The target is ubiquitin-fold modifier 1 from Giardia.

Target sequence: MISQTIPVSDELKEAYLAQKRMIQVKIYKGFDPFYTYHVFNIPEASSTEKVIRLAARAFEIPQLEAVLINSTGDAIVPCQTILDTCRRFGTTLTVAHLKPIIPVVENYEVQAA

Starting antibody Fv, numbered sequentially along each chain: VH: QVQLQESGPGLVKPSETLSLTCTVSGFSMLNSGIHWVRQAPGKGLEWLGVIFYNGNAYYNTPFTSRLTISVDTSKNQFSLKLSSVTAADTAVYYCARDNPPTIDHWGQGTLVTVSS VL: EIVLTQSPDFQSVTPKEKVTITCRASQSVSDYLHWYQQKPDQSPKLLIKHVSELASGIPSRFSGSGSGTDFTLTINSLEAEDAATYYCQQSSSLPLTFGQGTKLEIK

The predicted pose of the binder on its target:
């Protein structure tokens, strides 16, 4: 049931926009039936790796095991800057935990009697 | 192109177990999950559950005692088992790809009739 | 569980007219409201996601609006191929739920 946008203060956001060109990226948490997402408003020259790490931290995904997925469900090889990544793959993306887990029955289940 | 194909027996006897598979292609299983949804003849859509590639599954409450959804990563297949079926379980069963924030591609569906 | 109630259940409409279908949620779904089209003997097809975002390949005559508990699907100039049953669906909480459907026929 939970979807939340992490707020950024209006004053901080405006200061960044006045000094640097910014890009807005919407990133969903992968493998999440609740469709949790975060909207990042960041300098467009930021590295895509930094954005992935920020999203992975927000979603509690191990940073070294995170993968970027485009809006059609394909894992993508990110460009160096987030601007170029978004130009190529769109501004709505997903960060997922890539490392496979040995299949087990029902790790996350809502029980009903 | 994204493809999902349900398969399984079309007729199941009451009290037995309904078993279906969903074979996927045109996208990486590693990046997604599969929803199971059914539709009784002439009725609306009923969500059964979702499983992600990592094996984590989430079920609609009425089905938690009878339904198992699983993934076989070596075969690019997802499976559904529904035990102790009755005529009320007669429906077209769909598998469909999870693509945040919702479900974007559906298989063609397979009709399962529960009858003696 | 969140119940979605659509209105109307059935509507017969003249081509080129504007059609409005509503979906009311029993509690807030925020903006996690989606619309599907299902033609006879076919599987559902994603029409609109996240209230107002058209799915790939969907004509611009379709639009969605609303927030919270009240949502609307609009077809601005009905075409004959739009005869179908339309479902709203929420993904705000588990279990995922669908509206009961609105069957749309062409006069």
């Amino acid at each position: 049931m939970i979807s939340q946008t992490i707020p950024v203060s209006d004053e901080l956001k405006e200061a960044y926009l006045a000094q640097k060109r910014m890009i807005q990226v919407k990133i969903y948490k992968g493998f999440d039936p609740f469709y949790t997402y975060h909207v990042f408003n960041i300098p467009e020259a930021s590295s895509t790796e930094k954005v992935i790490r920020l999203a992975a931290r927000a979603f509690e995904i191990p940073q070294l095991e995170a993968v970027l997925i485009n809006s059609t469900g394909d894992a993508i090889v990110p460009c160096q800057t987030i601007l170029d990544t978004c130009r190529r793959f769109g501004t709505t993306l997903t960060v997922a935990h890539l490392k496979p887990i040995i299949p087990v029955v029902e790790n996350y289940e809502v029980q009903a009697a | 192109q994204v493809q999902l194909q349900e398969s399984g027996p079309g007729l199941v006897k009451p009290s037995e177990t309904l078993s279906l598979t969903c074979t996927v292609s045109g996208f990486s299983m590693l990046n997604s999950g599969i929803h199971w949804v059914r539709q009784a003849p002439g009725k609306g859509l009923e969500w059964l559950g979702v499983i992600f590639y990592n094996g984590n599954a989430y079920y609609n409450t009425p089905f938690t005692s009878r339904l198992t959804i699983s993934v076989d990563t070596s075969k690019n297949q997802f499976s559904l088992k529904l035990s102790s079926v009755t005529a009320a379980d007669t429906a077209v069963y769909y598998c469909a790809r999870d693509n945040p924030p919702t479900i974007d591609h559906w298989g063609q569906g397979t009709l399962v009739t529960v009858s003696s | 569980e969140i119940v979605l109630t659509q209105s109307p259940d059935f509507q017969s409409v003249t081509p080129k007219e504007k059609v409005t279908i509503t979906c009311r949620a029993s509690q807030s779904v925020s903006d996690y409201l989606h619309w599907y089209q299902q033609k006879p003997d076919q599987s559902p097809k994603l029409l609109i996601k996240h209230v107002s975002e058209l799915a790939s390949g969907i004509p611009s005559r379709f639009s969605g609006s609303g927030s919270g508990t009240d949502f609307t699907l609009t077809i601005n100039s009905l075409e004959a191929e739009d005869a179908a049953t339309y479902y709203c669906q929420q993904s705000s909480s588990l279990p995922l739920t669908f509206g009961q459907g609105t069957k749309l026929e062409i006069k």

All structures and binding outcomes described here are computed predictions, and none comes from an experiment.

## Variant 1: VH Thr102Asp

VH Thr102, in CDR-H3, only grazes the target's Tyr35. When it becomes aspartate, predicted affinity falls sharply.

The model finds no reliable binding pose, so there are no new contacts to inspect. One possibility is that a negative charge is costly to bury beside the aromatic ring. The starting antibody remains the working design.

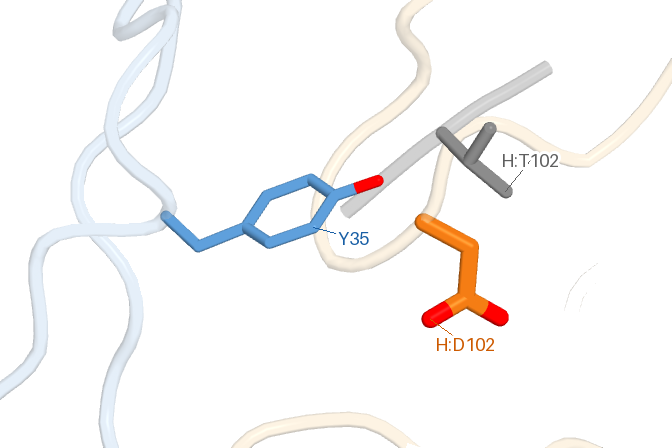
VH Thr102Asp beside target Tyr35, with the old side chain in gray, the new one in orange and the target in blue. Each close-up shows one of several predicted models, with close polar atoms joined by dashes; the text goes by what most predictions agree on, which may be fewer bonds.

## Variant 2: VH Pro101Ile

Next door, VH Pro101 rests against the target's Tyr28, a strand residue. Isoleucine in its place is strongly disfavored by the calculation.

No convincing complex emerges. Both residues are hydrophobic, but only proline locks its backbone with a ring, which may help hold CDR-H3 in shape.

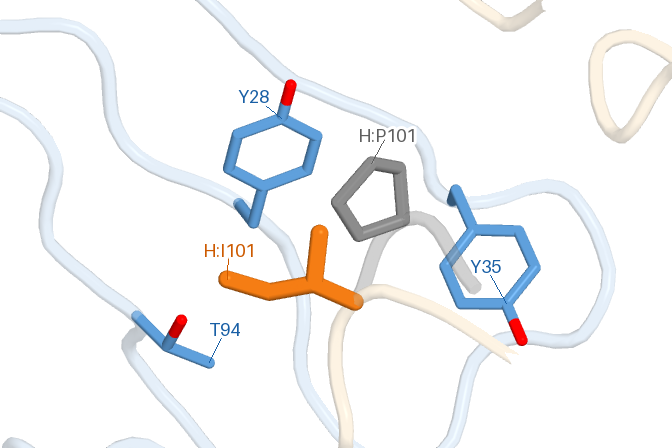
VH Pro101Ile with target Tyr28, Tyr35 and Thr94.

## Variant 3: VH Leu30Ile + VH Pro101Ala

Here the proline facing target Tyr28 becomes a small alanine. In CDR-H1, VH Leu30, which brushes the target's Phe31 and Leu98, becomes isoleucine. The predicted effect is strongly negative.

Again the pose is uncertain. The proline is the likelier culprit, though this pair cannot separate the two mutations.

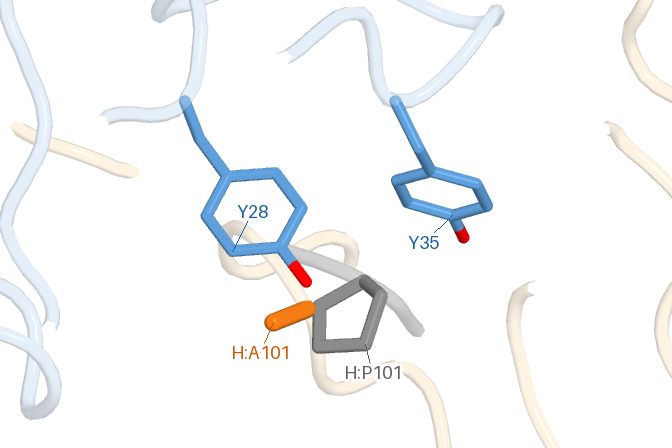
VH Pro101Ala with target Tyr28 and Tyr35.

## Variant 4: VH Arg97Phe + VL Ser92Val

VH Arg97, at the base of CDR-H3, hydrogen bonds to the backbone of target Thr72, while VL Ser92 in CDR-L3 has no consistent contact. With phenylalanine and valine in their places, the antibody is much less likely to bind, by the model.

It cannot be placed on the target with confidence. Phenylalanine cannot donate arginine's hydrogen bond, which may matter, but the valine could also contribute.

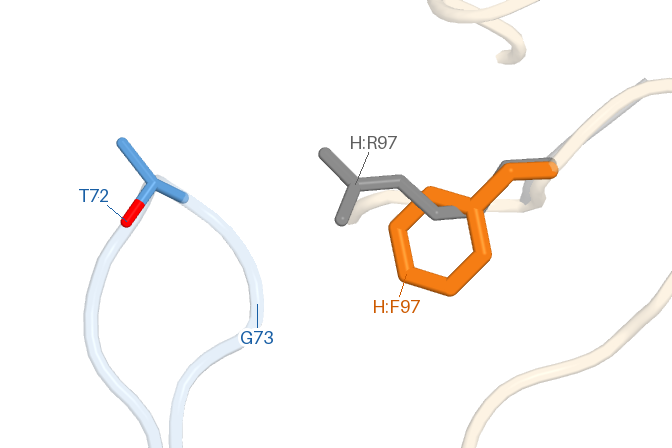
VH Arg97Phe laid onto the earlier design's pose, with target Thr72 and Gly73.

## Variant 5: VH Asn54Thr + VH Asn99Ser

Two asparagines give way to small hydroxyl side chains. VH Asn54 in CDR-H2 lies against target Phe31, and VH Asn99 in CDR-H3 hydrogen bonds to the backbone of target Ser71. Predicted affinity is essentially unchanged.

VH Thr54 keeps the Phe31 contact, but VH Ser99 only just reaches Ser71. The antibody shifts, and VL Asp31 gains a hydrogen bond to target Tyr37, perhaps offsetting the loss. Neither mutation is kept.

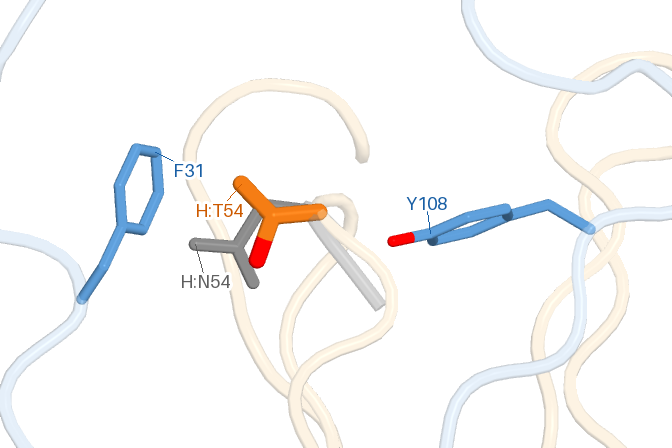
VH Asn54Thr with target Phe31 and Tyr108, the old binder laid onto the new pose.

## Variant 6: VL Ser93Glu

This mutation puts a negative charge on CDR-L3, where VL Ser93 makes no lasting contact with the target. The predicted effect is neutral.

Glutamate finds no steady partner either, so its charge probably stays in solvent. The working design keeps serine.

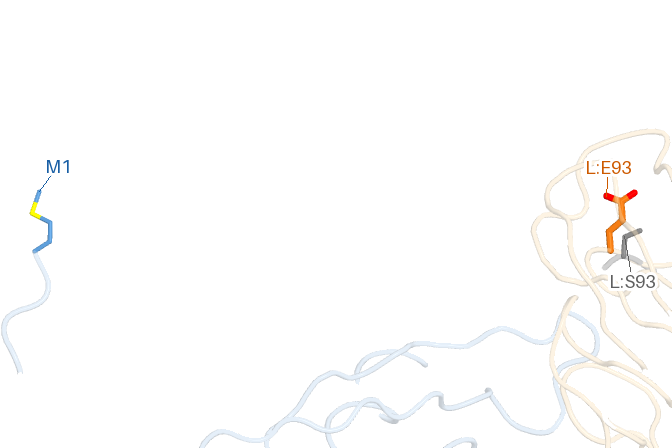
VL Ser93Glu with target Met1.

## Variant 7: VH Asn99Leu

VH Asn99 now becomes leucine, a similarly sized side chain with no amide to bond to the backbone of target Ser71. Predicted affinity rises.

Leucine settles against the neighboring target Thr72. Together with the serine variant, this suggests that the original hydrogen bond is dispensable and that nonpolar packing, for which threonine offers a methyl group, suits this spot better. VH Asn99Leu joins the working design.

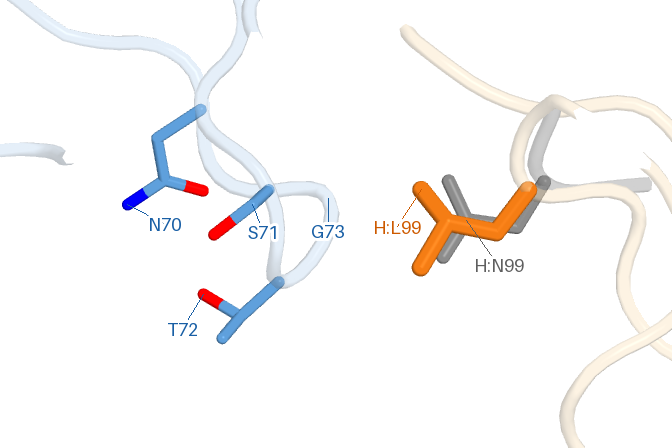
VH Asn99Leu with target Asn70, Ser71, Thr72 and Gly73.

## Variant 8: VH Asp98Leu

A similar swap comes one position earlier in CDR-H3, where VH Asp98 both lies against target Tyr35 and hydrogen bonds to it. Leucine here is expected to reduce affinity greatly.

It still touches Tyr35 but cannot make the bond, and the pose moves. VH His35 and VL Tyr32 lose their hydrogen bonds to that tyrosine, and VL His50 loses its bond to target Tyr28. New contacts with target Asp74, Ser71 and Tyr37 apparently do not compensate. The aspartate seems to support a polar network around Tyr35, and it stays.

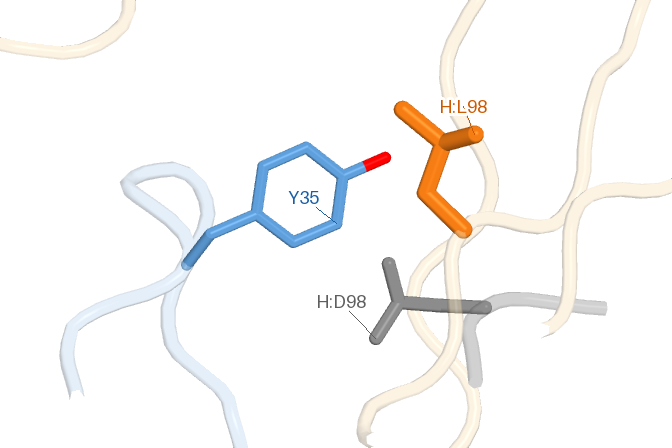
VH Asp98Leu with target Tyr35.

## Variant 9: VH Phe52Ile + VH Pro101Leu

VH Phe52 in CDR-H2 lies across the target loop residues Phe31, Asp32 and Pro33, while VH Pro101 meets target Tyr28. The calculation heavily disfavors replacing them with isoleucine and leucine.

No dependable pose results. Isoleucine lacks the flat face that phenylalanine presents to the loop, but losing the proline could explain the drop by itself.

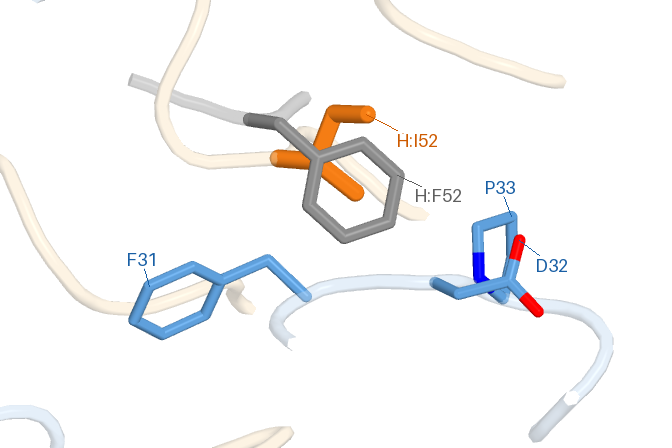
VH Phe52Ile with target Phe31, Asp32 and Pro33.

## Variant 10: VH Leu30Ile + VH Thr102Gly

Both original residues make only glancing contacts, VH Leu30 with target Phe31 and Leu98, and VH Thr102 with target Tyr35. Changing them to isoleucine and glycine leaves predicted affinity about where it was.

VH Ile30 skims Phe31, VH Gly102 skims Tyr35, and VH Asn31 picks up a contact with target Ala75. The threonine side chain appears to contribute little. The pair is not carried forward.

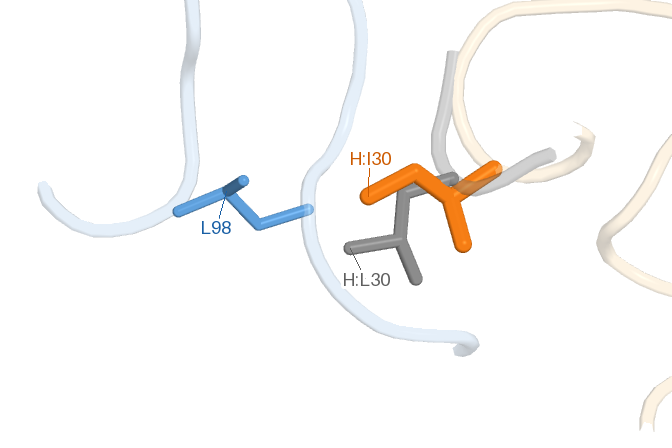
VH Leu30Ile with target Leu98.

## Variant 11: VH Pro101Ala

Alanine now replaces VH Pro101, the partner of target Tyr28, with no accompanying mutation. Predicted affinity falls steeply.

The model cannot settle on a pose, and this time the alanine alone is responsible. Since smaller and larger replacements both fare badly, proline's particular shape and backbone constraint probably matter more than its size.

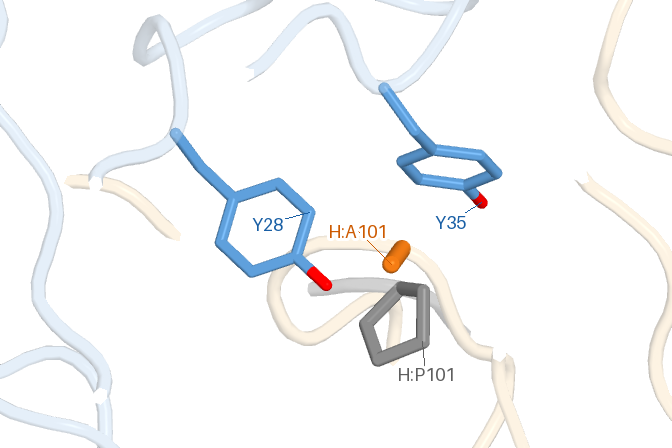
VH Pro101Ala beside target Tyr28 and Tyr35.

## Variant 12: VH Asp98Gln

VH Asp98, which touches and hydrogen bonds to target Tyr35, becomes glutamine, still polar but longer and uncharged. The predicted effect is negative, though less severe than with leucine.

Glutamine stays against Tyr35 but bonds to the backbone of target Asp32 instead. The shifted antibody gains contacts with target Gly73 and Tyr37, while VH Arg97 and VL Tyr32 lose their bonds to the target backbone. Polarity alone seems insufficient without aspartate's reach or charge.

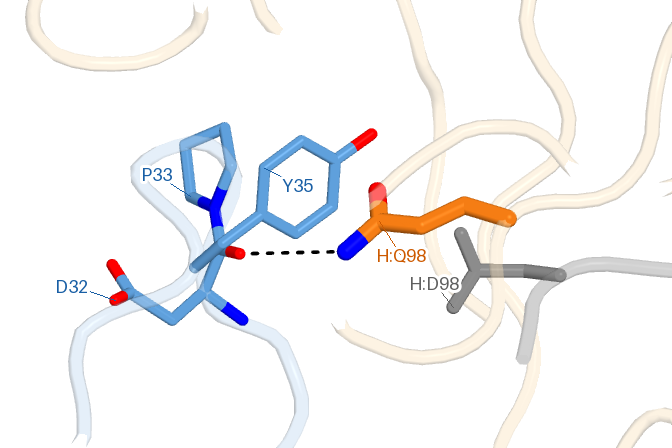
VH Asp98Gln with target Asp32, Pro33 and Tyr35.

## Variant 13: VH Leu30Ile + VH Pro101Ala

The pair from variant 3 returns, now on a working design carrying VH Leu99. VH Leu30 lightly touches target Phe31 and Leu98, and VH Pro101 sits against target Tyr28. By the model, this variant is far less likely to bind.

This time there is a pose to examine. Both new residues keep their predecessors' contacts, but VH Pro100 leaves target Tyr35 for Thr94, and VH Arg97 loses its bond to target Thr72. Such knock-on changes fit the idea that Pro101 positions the rest of its loop.

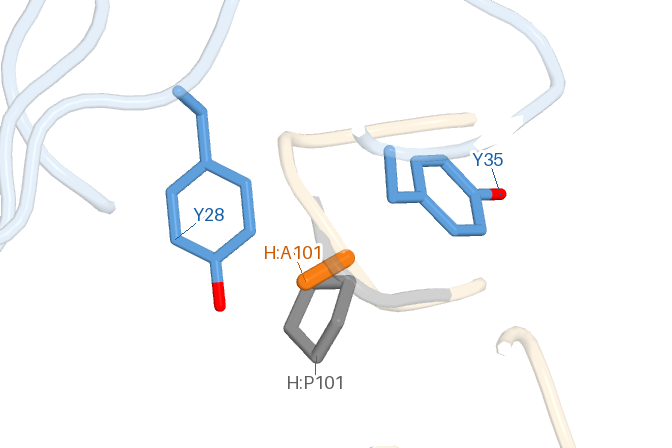
VH Pro101Ala shown with the target's Tyr28 and Tyr35.

## Variant 14: VH Met29Gly + VH Thr102Gly

Glycine replaces both VH Met29, a CDR-H1 residue with no stable target contact, and VH Thr102, which grazes target Tyr35. The combination is expected to enhance affinity.

In a shifted pose, the backbone of VH Gly102 hydrogen bonds to Tyr35. VH Gly29 only brushes target Thr72 and Gly73, but its neighbors engage: VH Phe27 lies against target Gly73 and Asp74, and VH Leu30 bonds to Gly73, backbone to backbone. In exchange, VH His35 and VH Arg97 lose their hydrogen bonds to the target, and VH Pro100 leaves target Tyr28.

Glycine may let both loops bring their backbones closer. Thr102Gly made no difference when paired with Leu30Ile, so the gain probably needs Met29Gly, alone or in combination. Both enter the working design.

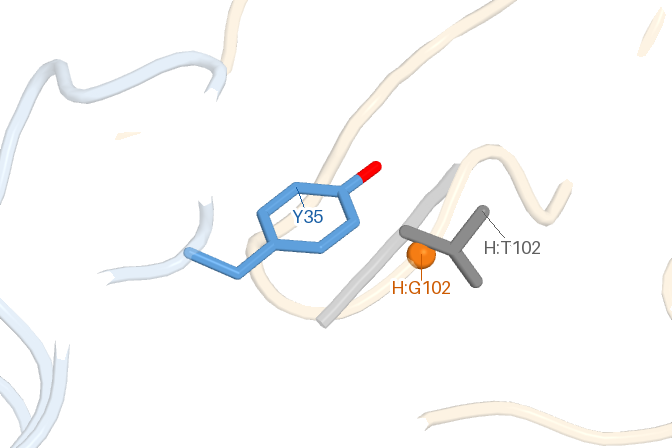
VH Thr102Gly with target Tyr35.

## Variant 15: VH Pro100Leu + VH Gly102Asn

Both of these CDR-H3 positions face target Tyr35, VH Pro100 through packing and VH Gly102 through its backbone hydrogen bond. With leucine and asparagine there, predicted affinity falls a long way.

No trustworthy pose is found. Larger side chains may crowd the tyrosine, or the loop may need the distinctive backbone geometry of proline or glycine. The working design retains both original residues.

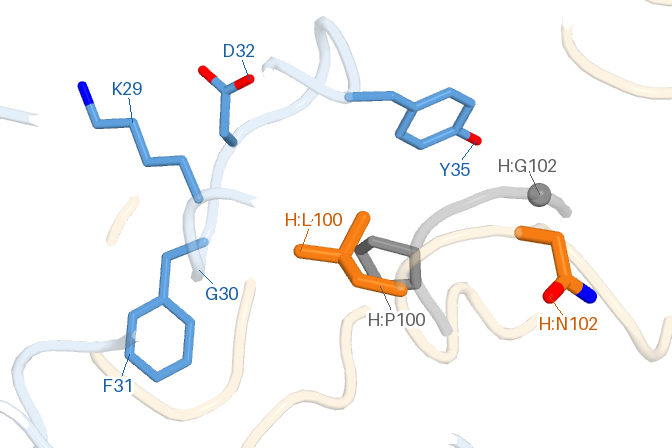
VH Pro100Leu + VH Gly102Asn laid onto the earlier design's pose, with target residues including Phe31, Asp32 and Tyr35.

## Variant 16: VH Tyr58Trp + VL Leu94Arg

VH Tyr58 in CDR-H2 contacts target Pro33, and VL Leu94 in CDR-L3 contacts the adjacent Phe34. Their replacement by tryptophan and arginine is favored by the calculation.

VH Trp58 spans both Pro33 and Phe34, while VL Arg94 keeps the Phe34 contact. As the pose adjusts, VH Val50 meets Pro33, VL Leu96 meets Phe34 and VL His50 hydrogen bonds to target Tyr28, although VH Asn31 loses touch with target Thr94. Fuller coverage of the hydrophobic loop is a plausible reason for the gain, but neither mutation can take sole credit. Both are kept.

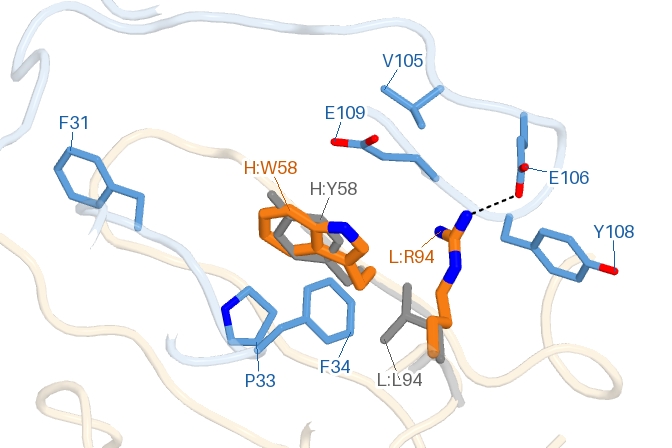
VH Tyr58Trp + VL Leu94Arg with target residues including Pro33, Phe34 and Tyr108, the old binder laid onto the new pose.

## What this target wants from a binder

The best design combines VH Met29Gly + VH Tyr58Trp + VH Asn99Leu + VH Thr102Gly + VL Leu94Arg. The calculation favors it far above the starting antibody and models its interface with confidence.

Final sequence: VH: QVQLQESGPGLVKPSETLSLTCTVSGFSGLNSGIHWVRQAPGKGLEWLGVIFYNGNAWYNTPFTSRLTISVDTSKNQFSLKLSSVTAADTAVYYCARDLPPGIDHWGQGTLVTVSS VL: EIVLTQSPDFQSVTPKEKVTITCRASQSVSDYLHWYQQKPDQSPKLLIKHVSELASGIPSRFSGSGSGTDFTLTINSLEAEDAATYYCQQSSSRPLTFGQGTKLEIK

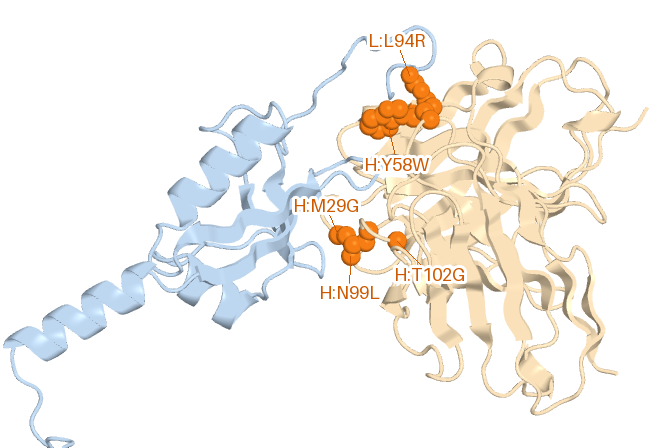
The final complex, with the target in pale blue, the binder in pale orange and the side chains that differ from the start as orange spheres.

The predictions favor a binder that surrounds target Tyr35 with both packing and hydrogen bonds. VH Asp98 and the backbone of VH Gly102 supply the bonds, while VH Pro100, VH Pro101 and VL residues including Tyr32 and His34 pack around it. The target's Tyr28 and Tyr37 take polar partners in VL His50 and VL Asp31.

The target loop from Phe31 to Phe34 is best served, in these models, by broad aromatic side chains at VH 52 and 58, backed by VH Val50, VL Arg94 and VL Leu96. The stretch from target Thr72 to Ala75 suits a nonpolar leucine at VH 99 and a close approach by CDR-H1, seen when VH 29 and 102 are both glycine.

The calculations argue most clearly against replacing VH Pro101 or VH Asp98, or putting aspartate at VH 102. Mutations at VH Phe52, Arg97 and Pro100 also warrant caution, though they appear only in pairs. Trading a hydrogen bond for hydrophobic packing depends on location: it is favored at VH 99, yet strongly disfavored at VH 98, where the bond belongs to the network around target Tyr35.